# An antibody Fv against a helical face of a CsbD-like protein

The surface covered by this antibody Fv was a largely helical stretch near the N-terminus of a CsbD-like domain-containing protein from Burkholderiales. It presented a strip of aliphatic side chains mixed with threonines and lysines, with a tyrosine at one end. The light chain lay over the tyrosine end and the heavy chain over the other.

Target sequence: MAGKYEGKINMAVGVTKQKLGEITGNKKLQREGQFQKLKGATQDAAETAKTTVKSTGKALGKEVNKGLNQIRNKLKP

Starting Fv: VH: QVQLQESGPGLVKPSQTLSLTCSFSGFSLTNILTAVGWIRQPSGKGLEWLAHIYANDHKDYNPSLKSRLTISKDTSKNQVSLKITSVTAADTAVYFCAHMNAINMAFDYWGQGTLVTVSS VL: DIQMTQSTSSLSASVGDRVTITCRASQSIGMMLNWYQQKPGKAVKLLIYYAVVLQSGVPSRFSGSGSGTDYTLTISSLQQEDFATYFCQQGYSNSFTFGQGTKLEIK

Computed backbone of the complex, before any changes:
Amino acid sequence: MAGKYEGKINMAVGVTKQKLGEITGNKKLQREGQFQKLKGATQDAAETAKTTVKSTGKALGKEVNKGLNQIRNKLKP
Amino acid sequence: QVQLQESGPGLVKPSQTLSLTCSFSGFSLTNILTAVGWIRQPSGKGLEWLAHIYANDHKDYNPSLKSRLTISKDTSKNQVSLKITSVTAADTAVYFCAHMNAINMAFDYWGQGTLVTVSS
Amino acid sequence: DIQMTQSTSSLSASVGDRVTITCRASQSIGMMLNWYQQKPGKAVKLLIYYAVVLQSGVPSRFSGSGSGTDYTLTISSLQQEDFATYFCQQGYSNSFTFGQGTKLEIK
């Protein structure tokens, strides 16, 4: 369940960080949000492409999932 | 423990200004990742978001009501207030304040609510 | 404004049943969808945020799914204490909106 939605959740978190950066004038937070959106879009594309030939794609998918777990830990209350 | 409690007048006459206060404990409105918001529910009806305020005093208002709403905070008292001007019977509702987690834009702790009736 | 529609206003089910409650947004809301439980005499409780993430302290029988415009709350085995009204809420726009609610009644 979480792996299926990880890319989409990261995109949503990224959008939220961009909004908060705009509200506060915090450009670092805006850039973090932009980066997290990009990671999310990459993960979502990788989830869609799982059935592709996987010589190096398996390693990429693993890195994307690792990044998502780190982001989720930062968002826990 | 996060707790919020609403206080209000109970009864308000039409055309007057409704004033509500949210007193909270277990957190301080000092972190931009935290906001306090107001939501209302007319009897037997759904929930309507009114406004919320962040630690840096940034505010968002329900645009259909914005001209009548004022949200403010007193950080040292752990209080957030809402005023609604020119009330009518349509403003009769239970009014909730709630802690908002700005990372997910969700209201994760709510008060019990206070009933406000607008009547002659 | 983004309209949130819960097409079922009232639902009857028995203890132990699997229950689904649906919520549709008038436009894509990017997983920025929250679910709440309201019981008479109790504070409103956040169940799920980002459409699929369970709030701390919420029983694992609750789960969420969906993306884009269509979202679902599922209770896998209904318990007596789950008798309540359930609301979805979008946090995507600067103007938050709630669905009108689904009242879950136990047979």

All the structures and outcomes described here were predicted computationally, and none was checked by experiment. Residues are numbered sequentially along each chain, not by an antibody scheme. Each variant was built on, and compared with, the best design so far, called the baseline.

## 1. Heavy-chain Y54→F and light-chain S93→Y

Heavy-chain Y54→F with light-chain S93→Y was predicted to be neutral. In CDR-H2, phenylalanine lay against target I23 as tyrosine had, suggesting that the hydroxyl added little. In CDR-L3, the new tyrosine only grazed target K19, like the serine before it. The starting design remained the baseline.

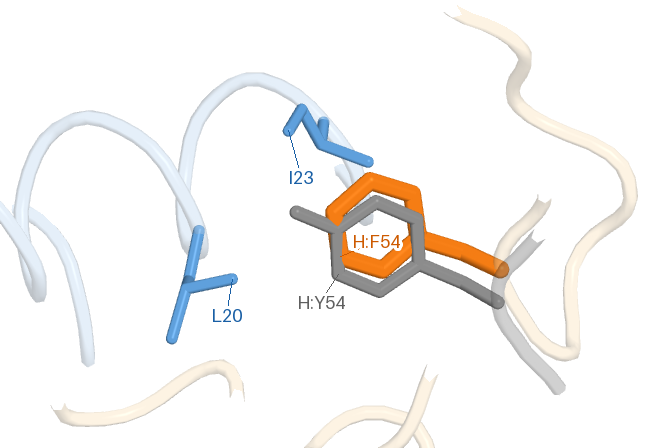
Heavy-chain Y54→F, with the old side chain in gray, the new one in orange, and target L20 and I23 in blue. Only one of the repeated predictions is pictured each time, with dashes for its possible hydrogen bonds; a bond that most other predictions lack is treated as absent in the text.

## 2. Light-chain G91→Q

With light-chain G91→Q, predicted affinity rose. This CDR-L3 position had skimmed target K19, and glutamine added only a glancing contact with T16. The benefit may have been indirect, since light-chain M32 now reached target V15 and light-chain Y50 formed a hydrogen bond to target T16. This variant became the baseline.

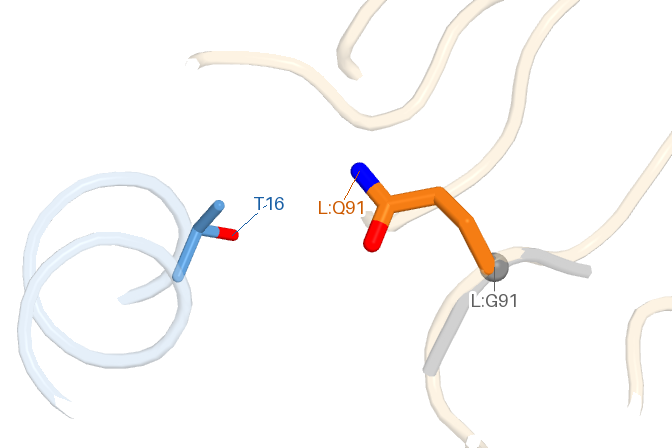
Light-chain G91→Q beside target T16.

## 3. Heavy-chain I32→F and M105→R

Heavy-chain I32→F and M105→R together came out ahead in the prediction, and both were carried forward. In CDR-H1, isoleucine had rested on target T24, whereas the larger ring also reached L20 and L29. In CDR-H3, arginine lay against target T16 as methionine had. The wider hydrophobic contact was the more visible change, but either substitution could have supplied the gain.

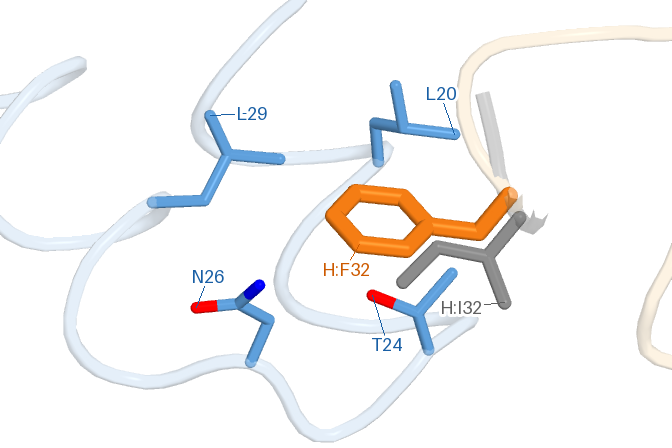
Heavy-chain I32→F among target L20, T24, N26 and L29.

## 4. Heavy-chain F32→I, N101→D, I103→V and R105→Q

The heavy-chain set F32→I, N101→D, I103→V and R105→Q was predicted to be deleterious. The pose shifted, and position 103 left target K17 for L68, I71 and R72. Heavy-chain D101 made a salt bridge with target R72, and Q105 a hydrogen bond to target K19, but heavy-chain positions 32, 54 and 102 all lost target L20. The new polar contacts apparently did not make up for the disturbed packing.

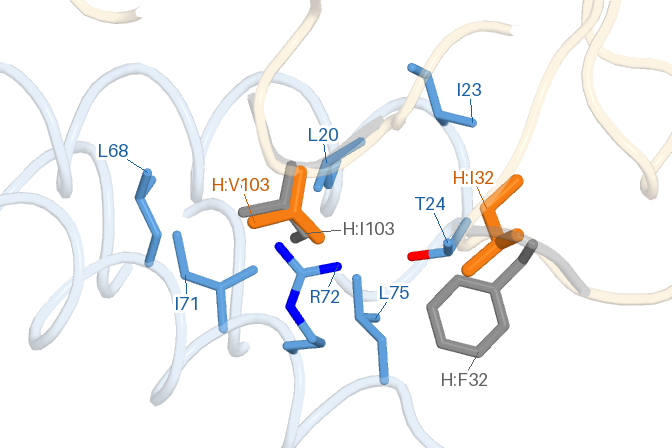
Heavy-chain I103→V and F32→I with target L20, I23, T24, L68, I71, R72 and L75, the old binder laid onto the new pose.

## 5. Heavy-chain N56→S and light-chain G30→T

When heavy-chain N56→S was paired with light-chain G30→T, predicted affinity fell. The CDR-H2 asparagine had hydrogen-bonded to the backbone of target I23, while the shorter serine merely brushed I23 and T24. Light-chain position 30 stayed at the margin, near target A12. The missing hydrogen bond was a plausible cause, though it was not isolated.

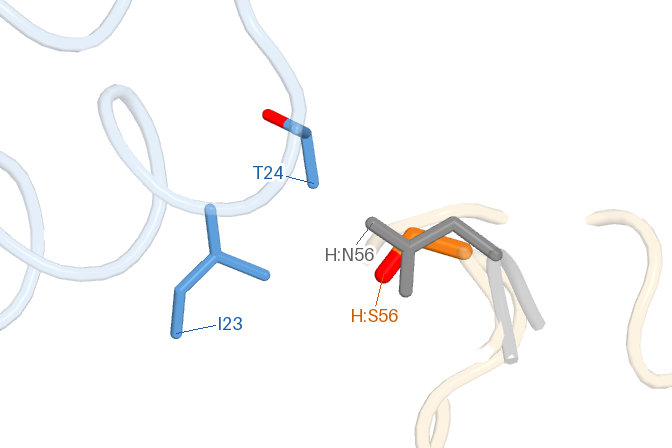
Heavy-chain N56→S next to target I23 and T24.

## 6. Heavy-chain L33→Y

On its own, heavy-chain L33→Y left predicted affinity about the same. The CDR-H1 leucine had made faint contact with target L20 and L29, and tyrosine was similarly tentative against L20. There seemed to be room for a ring without any clear reward, and the baseline kept leucine.

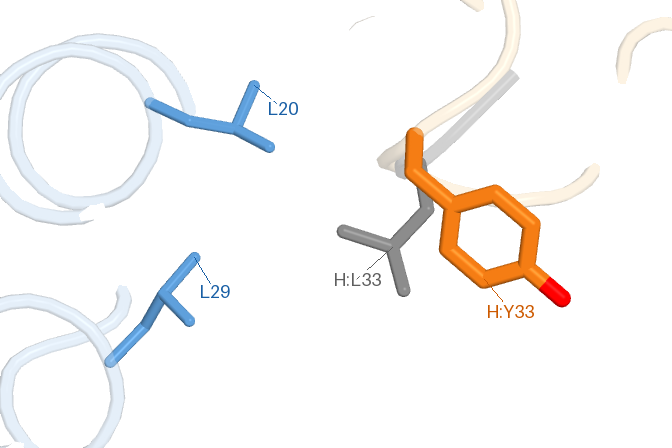
Heavy-chain L33→Y near target L20 and L29.

## 7. Heavy-chain Y54→N

The heavy-chain Y54→N variant was expected to be a weaker binder. In the baseline the tyrosine sat against target L20, whereas asparagine managed only a slight contact with I23. Given that phenylalanine had been tolerated in variant 1, this suggested that the ring supplied a nonpolar surface that a small amide could not replace.

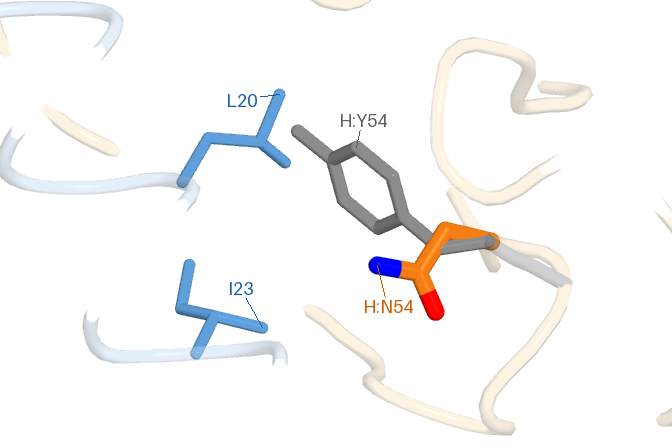
Heavy-chain Y54→N with target L20 and I23.

## 8. Heavy-chain F32→I, L33→I and N101→D, and light-chain Q91→D

Heavy-chain F32→I, L33→I and N101→D, combined with light-chain Q91→D, came out behind in the prediction. The Fv took a different pose, with heavy-chain I32 retaining only target T24, I33 meeting target L75, and D101 pairing with target R72. Light-chain position 91 had no stable contact before or after. Both variants carrying D101 moved and formed this salt bridge, so the acid may have drawn the loop toward the target's C-terminal region.

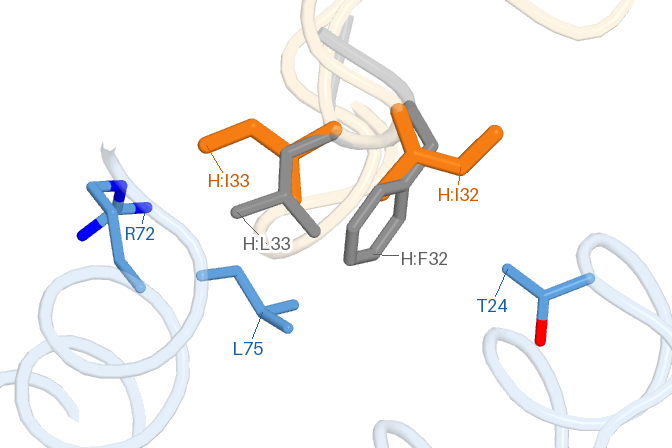
Heavy-chain F32→I and L33→I with target T24, R72 and L75, the old binder superposed on the new pose.

## 9. Heavy-chain A102→M and light-chain Y50→N

Heavy-chain A102→M plus light-chain Y50→N was predicted to be strongly deleterious. The CDR-H3 alanine had fitted against target L20, and the CDR-L2 tyrosine had covered target A12 and V13 while hydrogen-bonding to T16. The variant could not be placed reliably, so crowding at the first site and lost packing at the second remained conjectures.

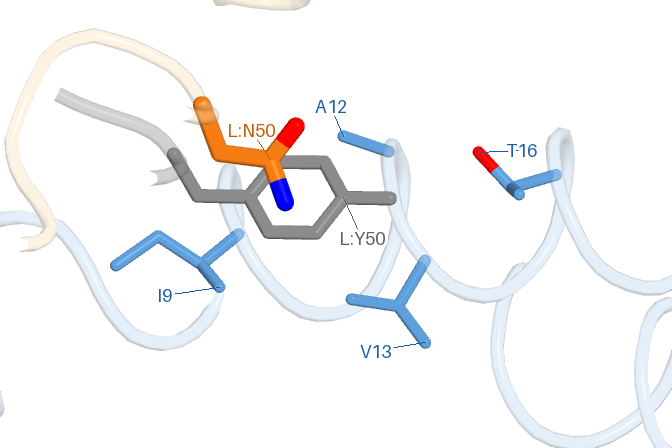
Light-chain Y50→N with target I9, A12, V13 and T16.

## 10. Heavy-chain F32→I and I103→V

With heavy-chain F32→I and I103→V, predicted affinity fell. Position 32 kept target T24 but gave up L20 and L29. Valine, one carbon smaller than isoleucine, lost the packing against target K17 and only grazed T16. Both substitutions removed contact, and this comparison alone could not apportion the cost.

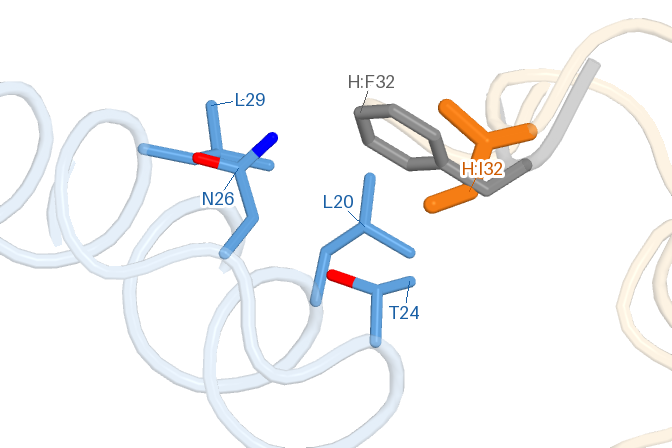
Heavy-chain F32→I beside target L20, T24, N26 and L29.

## 11. Heavy-chain Y54→H and H58→W, and light-chain Y50→L and V52→T

A variant carrying heavy-chain Y54→H and H58→W with light-chain Y50→L and V52→T was expected to be a much weaker binder. The original heavy-chain pair had covered target L20 and I23, and the light-chain pair target Y5, I9, A12, V13 and T16. Both ends of the interface were thus altered at once, and no dependable pose emerged to show which change mattered.

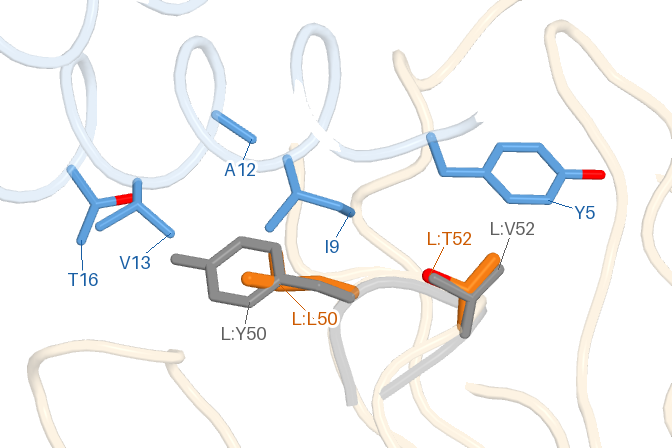
Light-chain Y50→L and V52→T with target Y5, I9, A12, V13 and T16, the variant laid onto the earlier design's pose.

## 12. Light-chain M31→W and M32→Y

Light-chain M31→W and M32→Y, neighbours in CDR-L1, came out far behind in the prediction. Tryptophan kept target Y5 and K8 but lost I9, while tyrosine stayed on target A12 and added a hydrogen bond to its backbone. Light-chain V53 picked up target I9, but in the light-chain framework G66 lost its backbone hydrogen bond to target Y5, and S67 its contact with target K8. Replacing two flexible side chains with bulky rings may have levered the framework away.

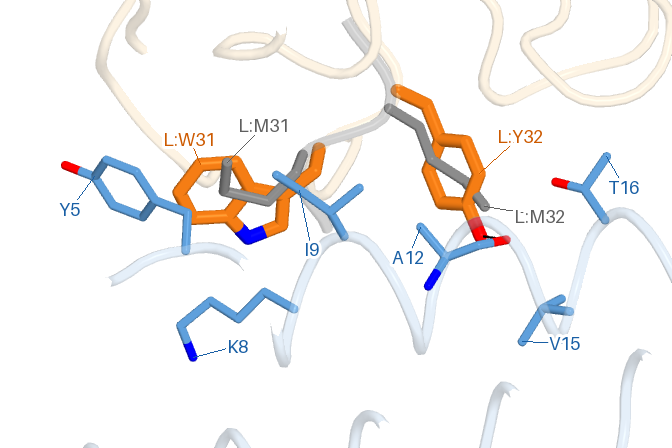
Light-chain M31→W and M32→Y along target Y5, K8, I9, A12, V15 and T16.

## 13. Heavy-chain F32→H and light-chain M31→Q

The pairing of heavy-chain F32→H with light-chain M31→Q was predicted to be deleterious. Histidine retained only target T24, and glutamine only target K8, letting go of Y5 and I9. Glutamine is about as long as methionine, so its polarity was probably the mismatch with that hydrophobic patch, although its share of the loss was uncertain.

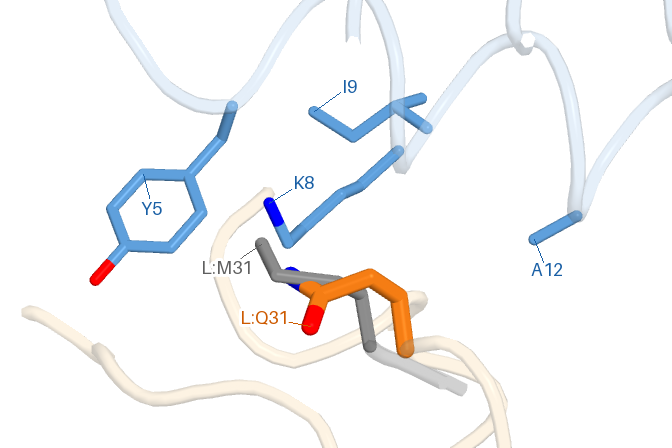
Light-chain M31→Q near target Y5, K8, I9 and A12.

## 14. Heavy-chain Y54→W and light-chain Y50→F

After heavy-chain Y54→W and light-chain Y50→F, predicted affinity fell sharply. Tryptophan leaned on target I23 instead of L20. Phenylalanine still covered target A12 and V13 but had no hydroxyl to offer T16. An awkward fit for the indole or the missing hydroxyl might have contributed, but these modest contact changes did not fully explain so large a drop.

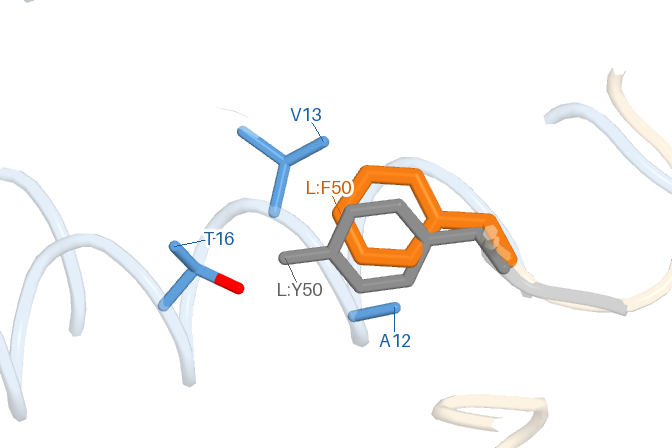
Light-chain Y50→F with target A12, V13 and T16, the old binder overlaid on the new pose.

## 15. Heavy-chain H58→Y and R105→F

Heavy-chain H58→Y with R105→F was predicted to be highly deleterious. Both residues gained contacts: tyrosine kept target I23 and added packing and a hydrogen bond with E22, while phenylalanine spread from target T16 to K19, L20 and I23. However, the pose shifted, taking heavy-chain Y54 and A102 off target L20 and heavy-chain I103 off target K17. The new contacts seemed to have displaced more useful ones.

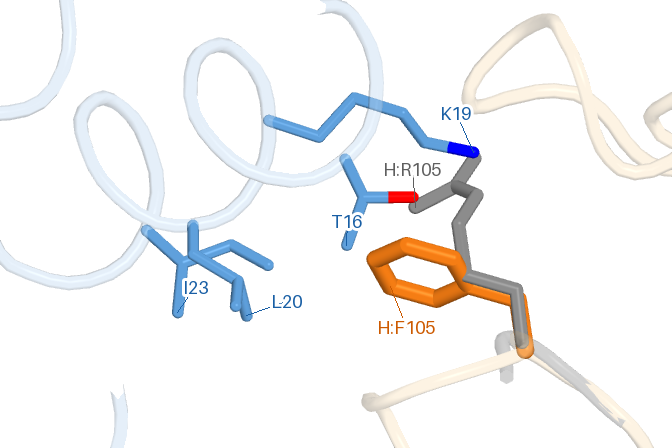
Heavy-chain R105→F with target T16, K19, L20 and I23, the old binder laid onto the new pose.

## 16. Heavy-chain F32→S

The single substitution heavy-chain F32→S was predicted to be neutral, leaving the baseline unchanged. Serine held on to target T24 and lost L20 and L29, so the ring's extra contacts were apparently dispensable. By inference, R105 became the likelier source of the gain in variant 3, and heavy-chain I103→V and light-chain M31→Q the likelier causes of the losses in variants 10 and 13.

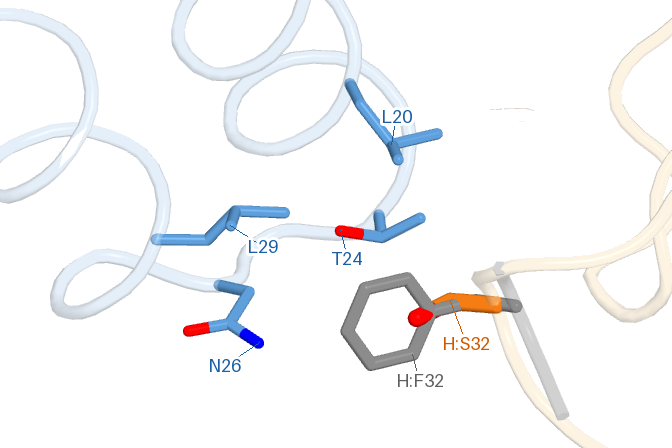
Heavy-chain F32→S among target L20, T24, N26 and L29.

## 17. Heavy-chain A102→W and light-chain Y50→V

With heavy-chain A102→W and light-chain Y50→V, the Fv was expected to be a far weaker binder. A very large side chain replaced the alanine against target L20, and a short one replaced the ring over target A12, V13 and T16. As in variant 9, no trustworthy pose was found, and the effects of the two positions could not be separated.

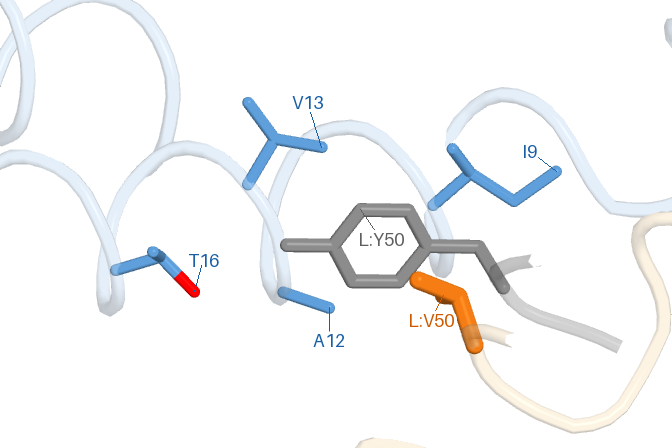
Light-chain Y50→V beside target I9, A12, V13 and T16.

## 18. Heavy-chain F32→I and L33→Y, and light-chain M32→L and Q91→G

Heavy-chain F32→I and L33→Y, together with light-chain M32→L and Q91→G, were predicted to be beneficial, and all were kept. Heavy-chain I32 retained only target T24, while Y33 now settled against target L20. Light-chain L32 extended from target A12 to T16, and position 91 remained without a stable contact. Target T16 lost its hydrogen bond with light-chain Y50 and gained one with the backbone of heavy-chain I103. Since Y33 had been neutral beside F32, the gain may have come from its having a smaller neighbour, from the repacking around target T16, or from both.

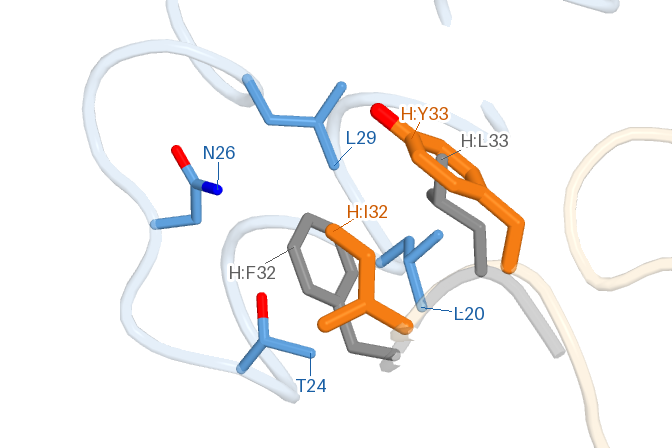
Heavy-chain F32→I and L33→Y with target L20, T24, N26 and L29.

## The resulting design

Variant 18 was the best design overall, coming out far ahead of the start in the prediction, with a confidently modelled interface. Heavy-chain position 32 and light-chain position 91 had returned to their starting residues, so the net substitutions were heavy-chain L33→Y and M105→R and light-chain M32→L.

Final Fv: VH: QVQLQESGPGLVKPSQTLSLTCSFSGFSLTNIYTAVGWIRQPSGKGLEWLAHIYANDHKDYNPSLKSRLTISKDTSKNQVSLKITSVTAADTAVYFCAHMNAINRAFDYWGQGTLVTVSS VL: DIQMTQSTSSLSASVGDRVTITCRASQSIGMLLNWYQQKPGKAVKLLIYYAVVLQSGVPSRFSGSGSGTDYTLTISSLQQEDFATYFCQQGYSNSFTFGQGTKLEIK

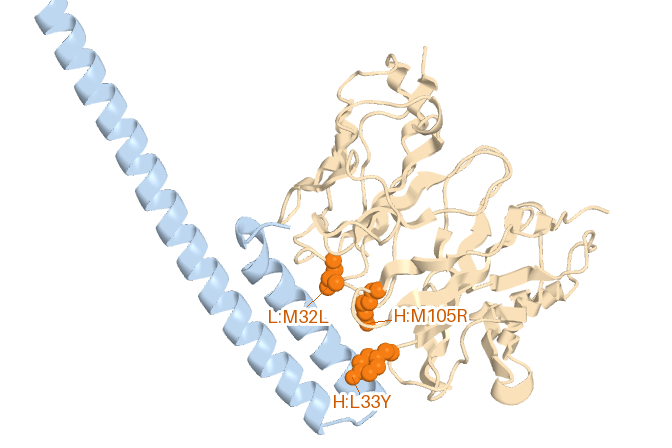
The whole final complex, with the target in pale blue, the binder in pale orange, and side chains that differ from the start as orange spheres.

## What this target wants from a binder

Around target L20, I23 and T24, the predictions favored nonpolar cover from heavy-chain Y33, Y54, H58 and A102, alongside a hydrogen bond from heavy-chain N56 to the target backbone. The clearest preference was for a tyrosine-sized ring at heavy-chain position 54. Heavy-chain position 32 was permissive, accepting even serine.

In the middle, the favored design set heavy-chain I103 against target K17, and heavy-chain R105 and light-chain L32 against target T16. The arginine lay near the like charge of target K19, so charge complementarity did not explain its place there.

Over target Y5, K8, I9, A12 and V13, the predictions favored moderately sized hydrophobic residues at light-chain positions 31, 32 and 52, tyrosine at 50, and framework G66 and S67 within reach. Every variant that replaced light-chain Y50 came out far behind, though always with other substitutions present, and the final design did without its hydrogen bond.

The predictions disfavored paired bulky aromatics in CDR-L1, amides in place of heavy-chain Y54 or probably light-chain M31, and enlarging heavy-chain A102 while shrinking light-chain Y50. They also went against combinations that pulled the Fv toward target L68 to L75, where even a new salt bridge did not offset leaving the original pose.